The target was the DUF4911 domain-containing protein from Clostridiales bacterium, and the binder was an antibody Fv.

Target: MRSLEVLRRRTQLGDTDCTLVYFITVDDIADAATELRFESYGVGITICERDETAVVRCVTQSSLSVFELVRKLHDHTVTPVTVADVVYDWLACCEAAS

Starting design: VH: QVQLVQSGAEVKKPGSSVKVSCKASGGTISRMQISWVRQAPGQGLEWMGWIKSSKDKTNYAQKFQGRVIITADESSNTAYMELNSLKSEDTAVYYCAKLGLLQVIYMNFNGQTDDDIWGQGTMVTVSS VL: DIVLTQTPLSLPVSLGDQASISCRSSQSLLNKQGNTWLHWYLQKPGQSPKLLIYKVSNRASGVPDRFSGSGSGTDFTLKISRVEAEDLGVYFCSQNLKGLIYTFGAGTKLELK

Everything said here about structure or binding came from computed predictions; none of it was measured in a laboratory.

## Candidate 1: H:R31Y/L:L97A

H:R31Y/L:L97A on the binder: predicted binding was about flat against the parent sequence, which stayed as it was. Binder residues carry H: or L: and are counted straight along each chain; residues without a prefix belong to the target. H:R31, in CDR-H1, had only grazed V81, T82 and D85. The tyrosine settled against V81 and T82. L:L97, in CDR-L3, had weak contact with E95, and so did the alanine. Elsewhere, H:L99 and L:K32 gained backbone hydrogen bonds to Y88 and E95, while L:N31 lost its hydrogen bond to E95. Both positions probably sat too far out to matter much, at least for these two replacements.

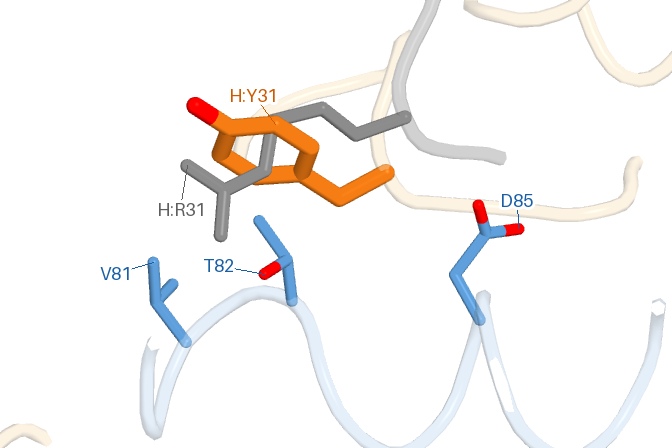
Close-up of H:R31Y, with the old side chain in gray, the new one in orange and target residues V81, T82 and D85 in blue. Throughout, dashed lines are the polar contacts of just the one model drawn; the text counts only contacts that most of the models share.

## Candidate 2: H:Q33R/H:M107L/L:N35Q

The H:Q33R/H:M107L/L:N35Q change seemed to help: predicted binding was better, and all three changes went into the parent sequence. H:Q33, in CDR-H1, had no steady contact with the target. The arginine formed a salt bridge with D89, on a target helix, and H:K52 moved its own salt bridge from D89 to D85. In CDR-H3, H:L107 kept what H:M107 had: a backbone-to-backbone hydrogen bond with T53 and packing against it. In CDR-L1, the side chain of L:N35 had bonded to the backbone of V59; L:Q35 bonded to the backbones of C58 and V59. The new positive charge facing an acidic residue is the plainest likely reason, but the three changes were never separated.

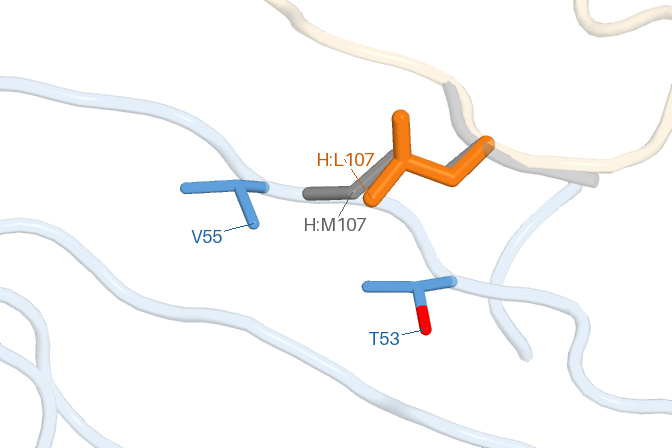
Close-up of H:M107L with target residues T53 and V55.

## Candidate 3: H:L102M/L:G34L

As a variant of the parent sequence, H:L102M/L:G34L was predicted to be a weaker binder of the target, and it was set aside. H:L102, in CDR-H3, had packed on V56, V87 and Y88. The methionine kept V56 and Y88, swapped V87 for L91, and held the backbone hydrogen bond to Y88. The larger disturbance was in CDR-L1. L:G34 had made a backbone hydrogen bond to Q61; L:L34 packed on Q61 instead, and neighbouring L:Q33 lost its backbone bonds to T60 and Q61. A bulky side chain in place of glycine may have upset that loop, though the methionine could have contributed.

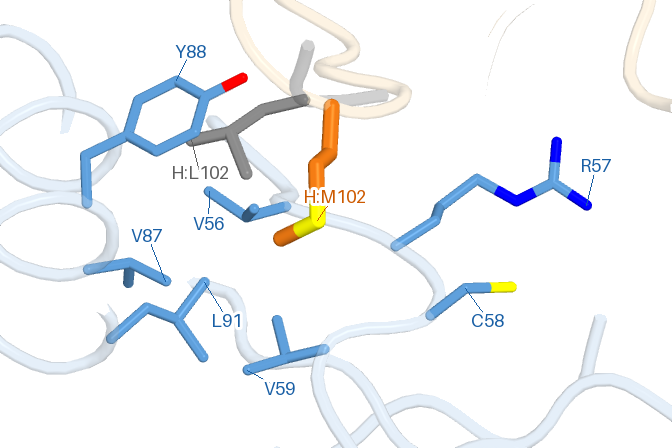
Close-up of H:L102M with target residues V56, R57, C58, V59, V87, Y88 and L91.

## Candidate 4: H:L101F/L:G99L

Grafting H:L101F/L:G99L onto the parent sequence improved its predicted grip on the target, so both changes were carried forward. H:L101, in CDR-H3, had a backbone hydrogen bond to Y88, and the phenylalanine lost it. L:G99, in CDR-L3, had hardly met A92. The leucine packed on Y88, L91 and A92, along one target helix, and added a backbone hydrogen bond to Y88. L:N96 also gained a hydrogen bond to Y88, while L:Q33 lost bonds to T60 and S65. The likely gain was an apolar side chain where glycine had offered none, although the pair was judged only together.

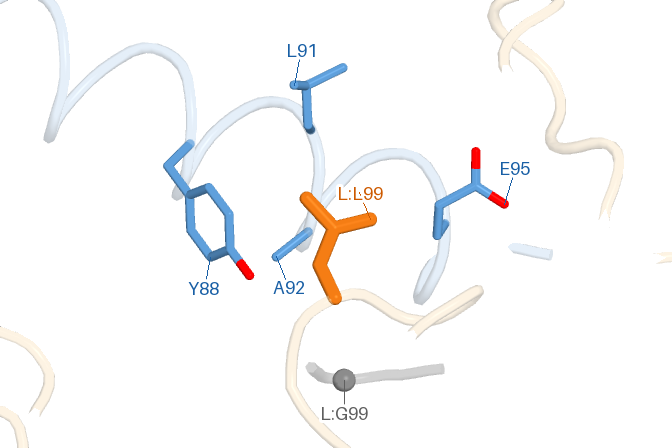
Close-up of L:G99L, the old binder laid onto the new pose, with target residues Y88, L91, A92 and E95.

## Candidate 5: H:F109Y/L:L99W

The H:F109Y/L:L99W variant was judged against the parent sequence. Its predicted binding was far worse, and the parent sequence stood. H:F109, in CDR-H3, had packed on E52, T53, A54, P80 and V81; H:Y109 held no steady contact. L:L99 had its packing on Y88, L91 and A92 and its backbone bond to Y88, and the tryptophan kept only a light touch on A92. L:N96 and L:Y102 lost their hydrogen bonds to Y88 too. Tyrosine's added polar group may have suited the F109 site poorly, and tryptophan may have been too large for the other, but the two losses cannot be weighed apart.

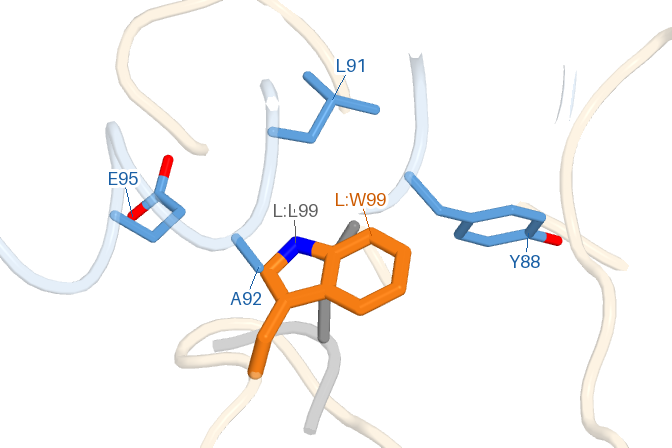
Close-up of L:L99W with target residues Y88, L91, A92 and E95.

## Candidate 6: H:K55Y/H:V104K

The H:K55Y/H:V104K variant showed far poorer predicted binding, and neither change was kept. H:K55, in CDR-H2, had a salt bridge with D89. The tyrosine still packed there and made a hydrogen bond, but without the opposite charge. H:V104, in CDR-H3, had packed on A84; the lysine made only marginal contact with V55, V56 and R57. Nearby, H:N108 lost a hydrogen bond to D51, and H:F109 lost its packing on T53 and A54. One position gave up a useful charge while the other put a charge on an apolar patch, and either could have done the damage.

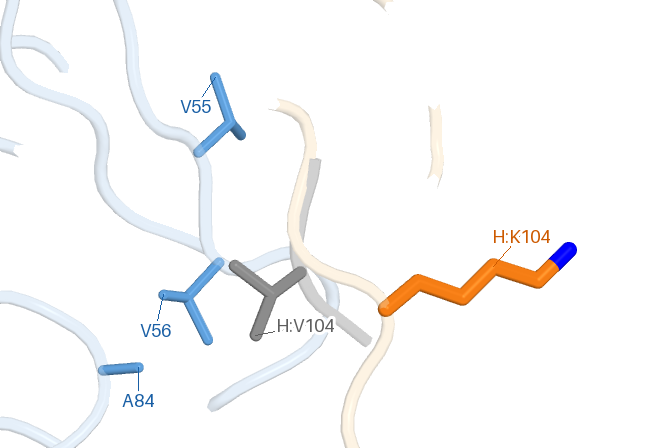
Close-up of H:V104K with target residues V55, V56 and A84.

## Candidate 7: H:D114E/L:Y102R

H:D114E/L:Y102R on the binder: predicted binding was far down against the parent sequence, which remained in place. H:D114, in CDR-H3, had no steady contact with the target, and neither did the glutamate. L:Y102, in CDR-L3, had a hydrogen bond to Y88 that the arginine lost. H:L102 also lost its packing on V56, A84 and Y88, while the side chain of H:Q103 gained hydrogen bonds to the backbones of R57 and C58. Replacing an aromatic residue with a charged one may have unsettled the region around Y88, but the contacts do not show what H:D114E contributed.

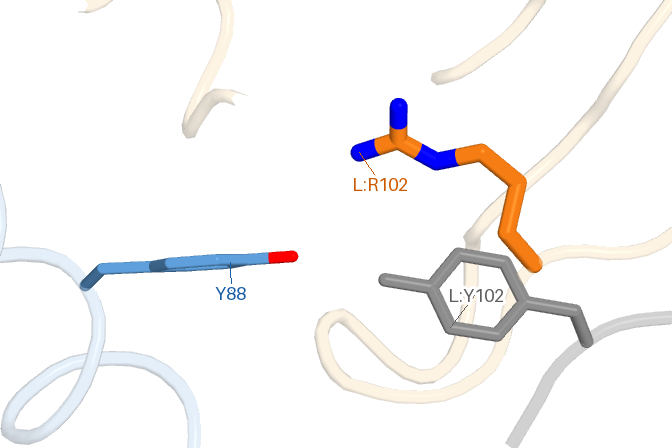
Close-up of L:Y102R with target residue Y88.

## Candidate 8: H:L102S/H:Y106L

The H:L102S/H:Y106L change seemed to hurt badly, by prediction, and was not carried forward. Both residues sit in CDR-H3. H:L102 had packed on V56, A84 and Y88; the serine only brushed Y88. H:Y106 had packed on A54, and the leucine's contact with T53 and A54 was slight. Serine is small and polar, so it probably could not fill the apolar space that leucine had occupied. The share owed to H:Y106L remained open.

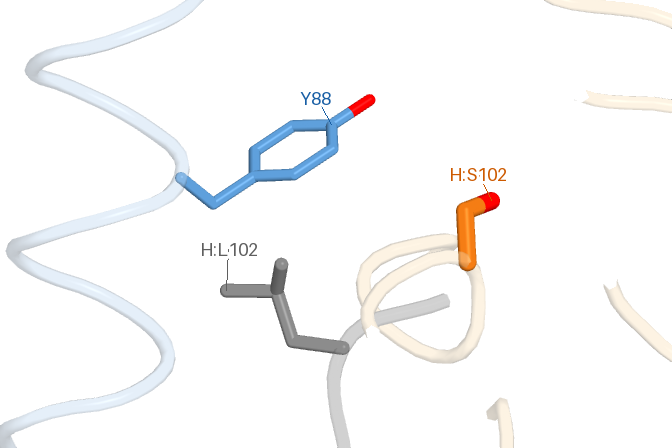
Close-up of H:L102S, the old binder laid onto the new pose, with target residue Y88.

## Candidate 9: H:L102Y/H:L107T

As a variant of the parent sequence, H:L102Y/H:L107T was predicted to be a far weaker binder of the target, and the parent sequence stayed. In CDR-H3, H:Y102 lost the packing on V56, A84 and Y88 and found no steady replacement. H:T107 kept the backbone pairing with T53 but not the side-chain packing. L:Q33 also lost its hydrogen bonds to T60 and Q61. Tyrosine is bulkier and more polar than leucine, which may explain its poor fit at 102. The threonine was a possible second cause.

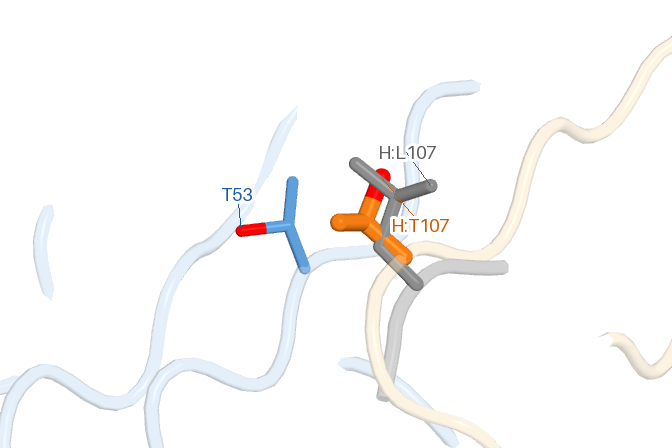
Close-up of H:L107T with target residue T53.

## Candidate 10: L:K32S/L:K98Y

Grafting L:K32S/L:K98Y onto the parent sequence left its predicted grip on the target about unchanged, and the changes were not adopted. L:K32, in CDR-L1, had a backbone hydrogen bond to E95, packing on E95 and S98, and a hydrogen bond to S98. The serine kept the backbone bond and added a side-chain hydrogen bond to E95, but lost the rest. L:K98, in CDR-L3, made only faint contact with the target, as did the tyrosine. The bonds to E95 may have offset the lost packing.

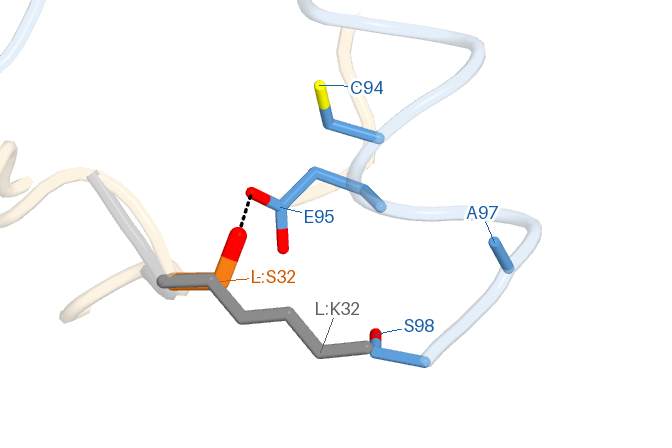
Close-up of L:K32S with target residues C94, E95, A97 and S98.

## Candidate 11: L:K32S/L:L99Q

The L:K32S/L:L99Q variant was judged against the parent sequence. Its predicted binding was worse, and the parent sequence held. L:S32 made the same bonds to E95 as in the previous candidate. In CDR-L3, L:L99 had packed on Y88, L91 and A92 with a backbone bond to Y88; the glutamine only skimmed A92. L:N96 and L:Y102 again lost their hydrogen bonds to Y88. Because L:K32S had been part of an even result, suspicion leaned toward the polar glutamine on an apolar surface, without proof.

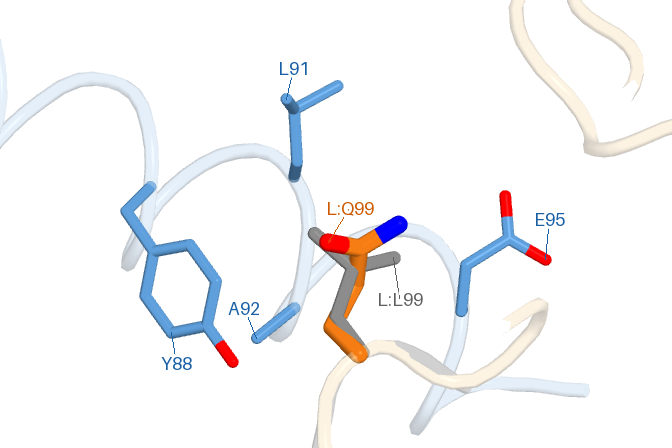
Close-up of L:L99Q with target residues Y88, L91, A92 and E95.

## Candidate 12: H:L107I/H:N108R/L:Y102D

The H:L107I/H:N108R/L:Y102D variant showed far poorer predicted binding, and none of it was kept. In CDR-H3, H:I107 kept both the backbone pairing and the packing on T53. The side chain of H:N108 had hydrogen bonds to D51 and its backbone; the arginine exchanged them for a salt bridge and packing. In CDR-L3, L:D102 lost the tyrosine's hydrogen bond to Y88 and touched nothing steadily. L:N96 lost its bond to Y88 as well. Opposite charges at D51 did not rescue the variant, and losing the aromatic residue at L:102 may have cost more.

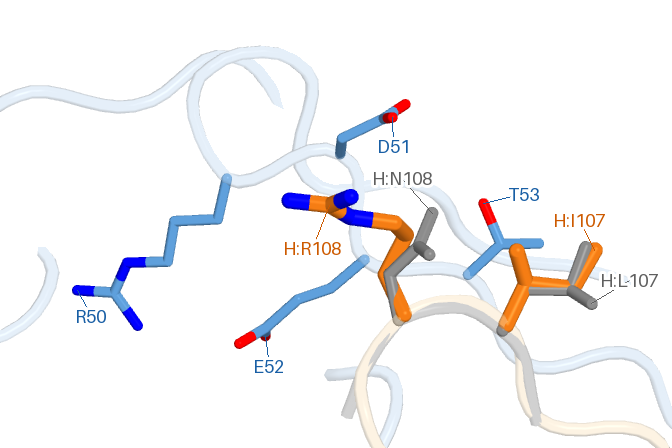
Close-up of H:L107I and H:N108R with target residues R50, D51, E52 and T53.

## Candidate 13: H:R31E/H:K52F

H:R31E/H:K52F on the binder: predicted binding was far down against the parent sequence, which was left alone. H:R31, in CDR-H1, had grazed V81 and D85; the glutamate packed on T82. H:K52, in CDR-H2, had a salt bridge with D85, and the phenylalanine could only pack there. H:K98 picked up a salt bridge with D85, but L:Q33 lost contacts with T60, Q61 and W90. The pair removed two positive charges and added a negative one near acidic residues, a likely reason for the fall.

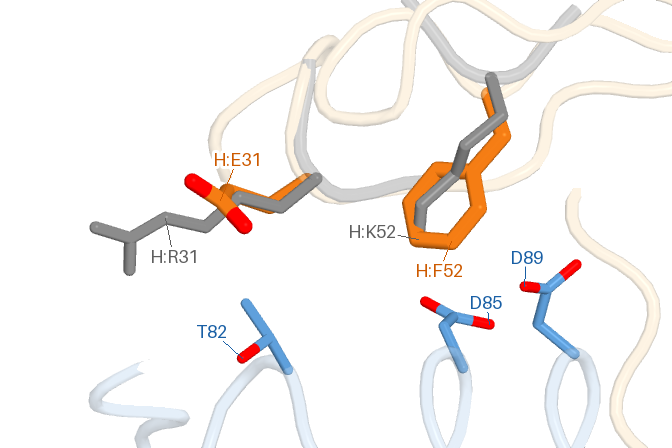
Close-up of H:K52F and H:R31E, the old binder laid onto the new pose, with target residues T82, D85 and D89.

## Candidate 14: H:K55R/H:L99F

The H:K55R/H:L99F change seemed to help: predicted binding was better, and both changes joined the parent sequence. In CDR-H2, H:R55 kept the salt bridge with D89 that H:K55 had made. In CDR-H3, neither H:L99 nor H:F99 had steady contact with the target. Keeping the positive charge fits the result, but the contacts do not explain the gain.

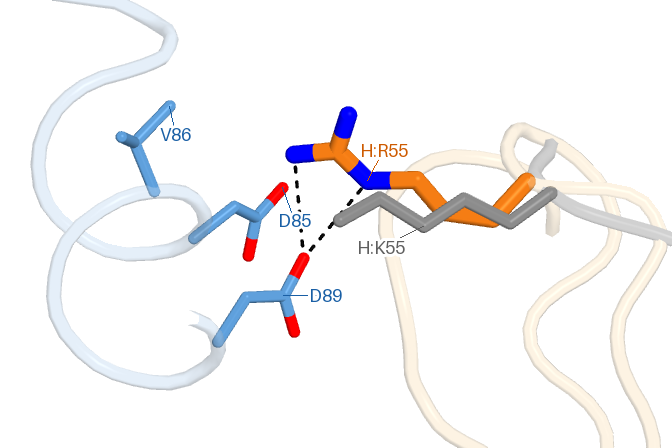
Close-up of H:K55R with target residues D85, V86 and D89.

## Candidate 15: H:L107I/L:L99H

As a variant of the parent sequence, H:L107I/L:L99H was predicted to be a weaker binder of the target, and it was dropped. In CDR-H3, H:I107 again matched the leucine's contacts with T53. In CDR-L3, L:L99 had packed on Y88, L91, A92 and E95 and bonded to Y88 through its backbone. The histidine packed only on A96, and L:N96 lost its bond to Y88. A more polar ring probably suited the apolar helix surface less well, though the isoleucine was not cleared.

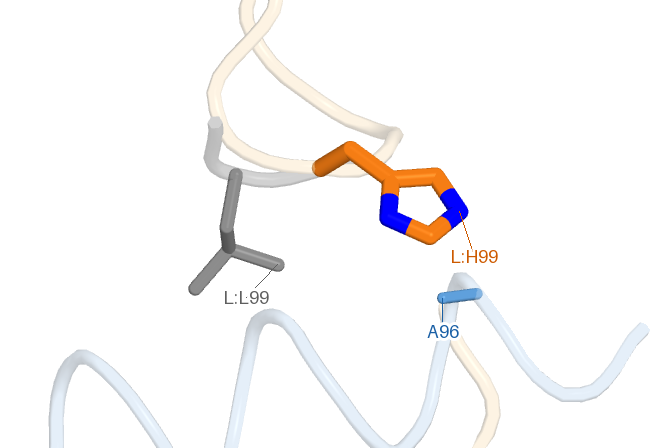
Close-up of L:L99H, the old binder laid onto the new pose, with target residue A96.

## Candidate 16: H:V104F/H:N108I/L:G34Y

Grafting H:V104F/H:N108I/L:G34Y onto the parent sequence greatly loosened its predicted grip on the target, and the parent sequence was retained. In CDR-H3, H:V104 had packed on V56 and A84, and H:N108 had bonded to D51. In CDR-L1, L:G34 had lightly touched Q61. None of the three new residues could be placed reliably, so their contacts cannot explain the result. Two larger side chains and the loss of a polar one are plausible causes, not separable ones.

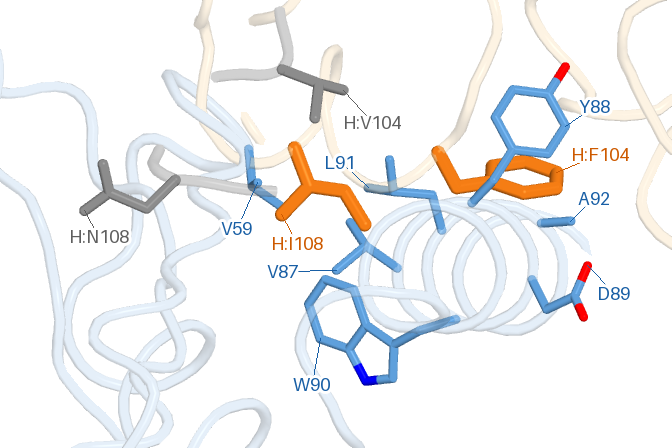
Close-up of H:V104F and H:N108I, the variant laid onto the earlier design's pose, with target residues V59, V87, Y88, D89, W90, L91 and A92.

## The sequence that remained

The best design overall was the parent sequence as candidate 14 left it, with H:Q33R, H:K55R, H:L99F, H:L101F, H:M107L, L:N35Q and L:G99L. It was predicted to bind far better than the starting design.

Final design: VH: QVQLVQSGAEVKKPGSSVKVSCKASGGTISRMRISWVRQAPGQGLEWMGWIKSSRDKTNYAQKFQGRVIITADESSNTAYMELNSLKSEDTAVYYCAKFGFLQVIYLNFNGQTDDDIWGQGTMVTVSS VL: DIVLTQTPLSLPVSLGDQASISCRSSQSLLNKQGQTWLHWYLQKPGQSPKLLIYKVSNRASGVPDRFSGSGSGTDFTLKISRVEAEDLGVYFCSQNLKLLIYTFGAGTKLELK

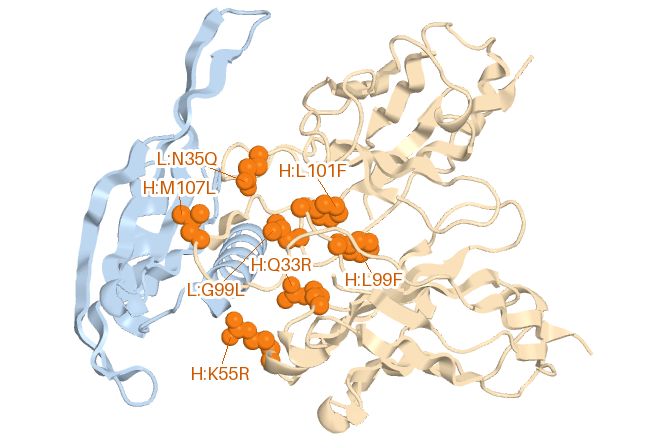
The whole final complex, with the target in pale blue, the binder in pale orange and the side chains that differ from the start as orange spheres.

## What this target wants from a binder

The predictions favored positive charge facing the target's acidic D85 and D89. H:R33, H:K52 and H:R55 supplied it, and candidates that replaced the lysine at 52 or 55 with an aromatic residue fell far behind.

They also favored a closely fitted apolar stretch in CDR-H3. H:L102 and H:V104 met V56 and A84, and H:F109 covered E52 through A54, P80 and V81. Methionine, serine and tyrosine at 102, lysine and phenylalanine at 104, and tyrosine at 109 all appeared in weaker candidates. H:L107 was best left as leucine, although isoleucine kept the same contacts and its losses came in company. H:N108 was worth keeping for D51, since arginine and isoleucine both came with large losses.

On the light chain, leucine at L:99 suited Y88, L91 and A92 better than the glycine, tryptophan, glutamine or histidine tried there. L:Y102 was best kept aromatic, as arginine and aspartate both accompanied large drops. Glycine at L:34 was the safer choice over leucine or tyrosine, and L:Q35 was worth keeping for its bonds to C58 and V59. L:K32 appeared more tolerant: serine there was part of an even result.

The things to avoid were charge or extra polarity on the apolar patches, lost positive charge near D85 and D89, and bulk where a small residue already fitted. Nearly all of this rests on changes made together, so each lesson is a lead to test singly.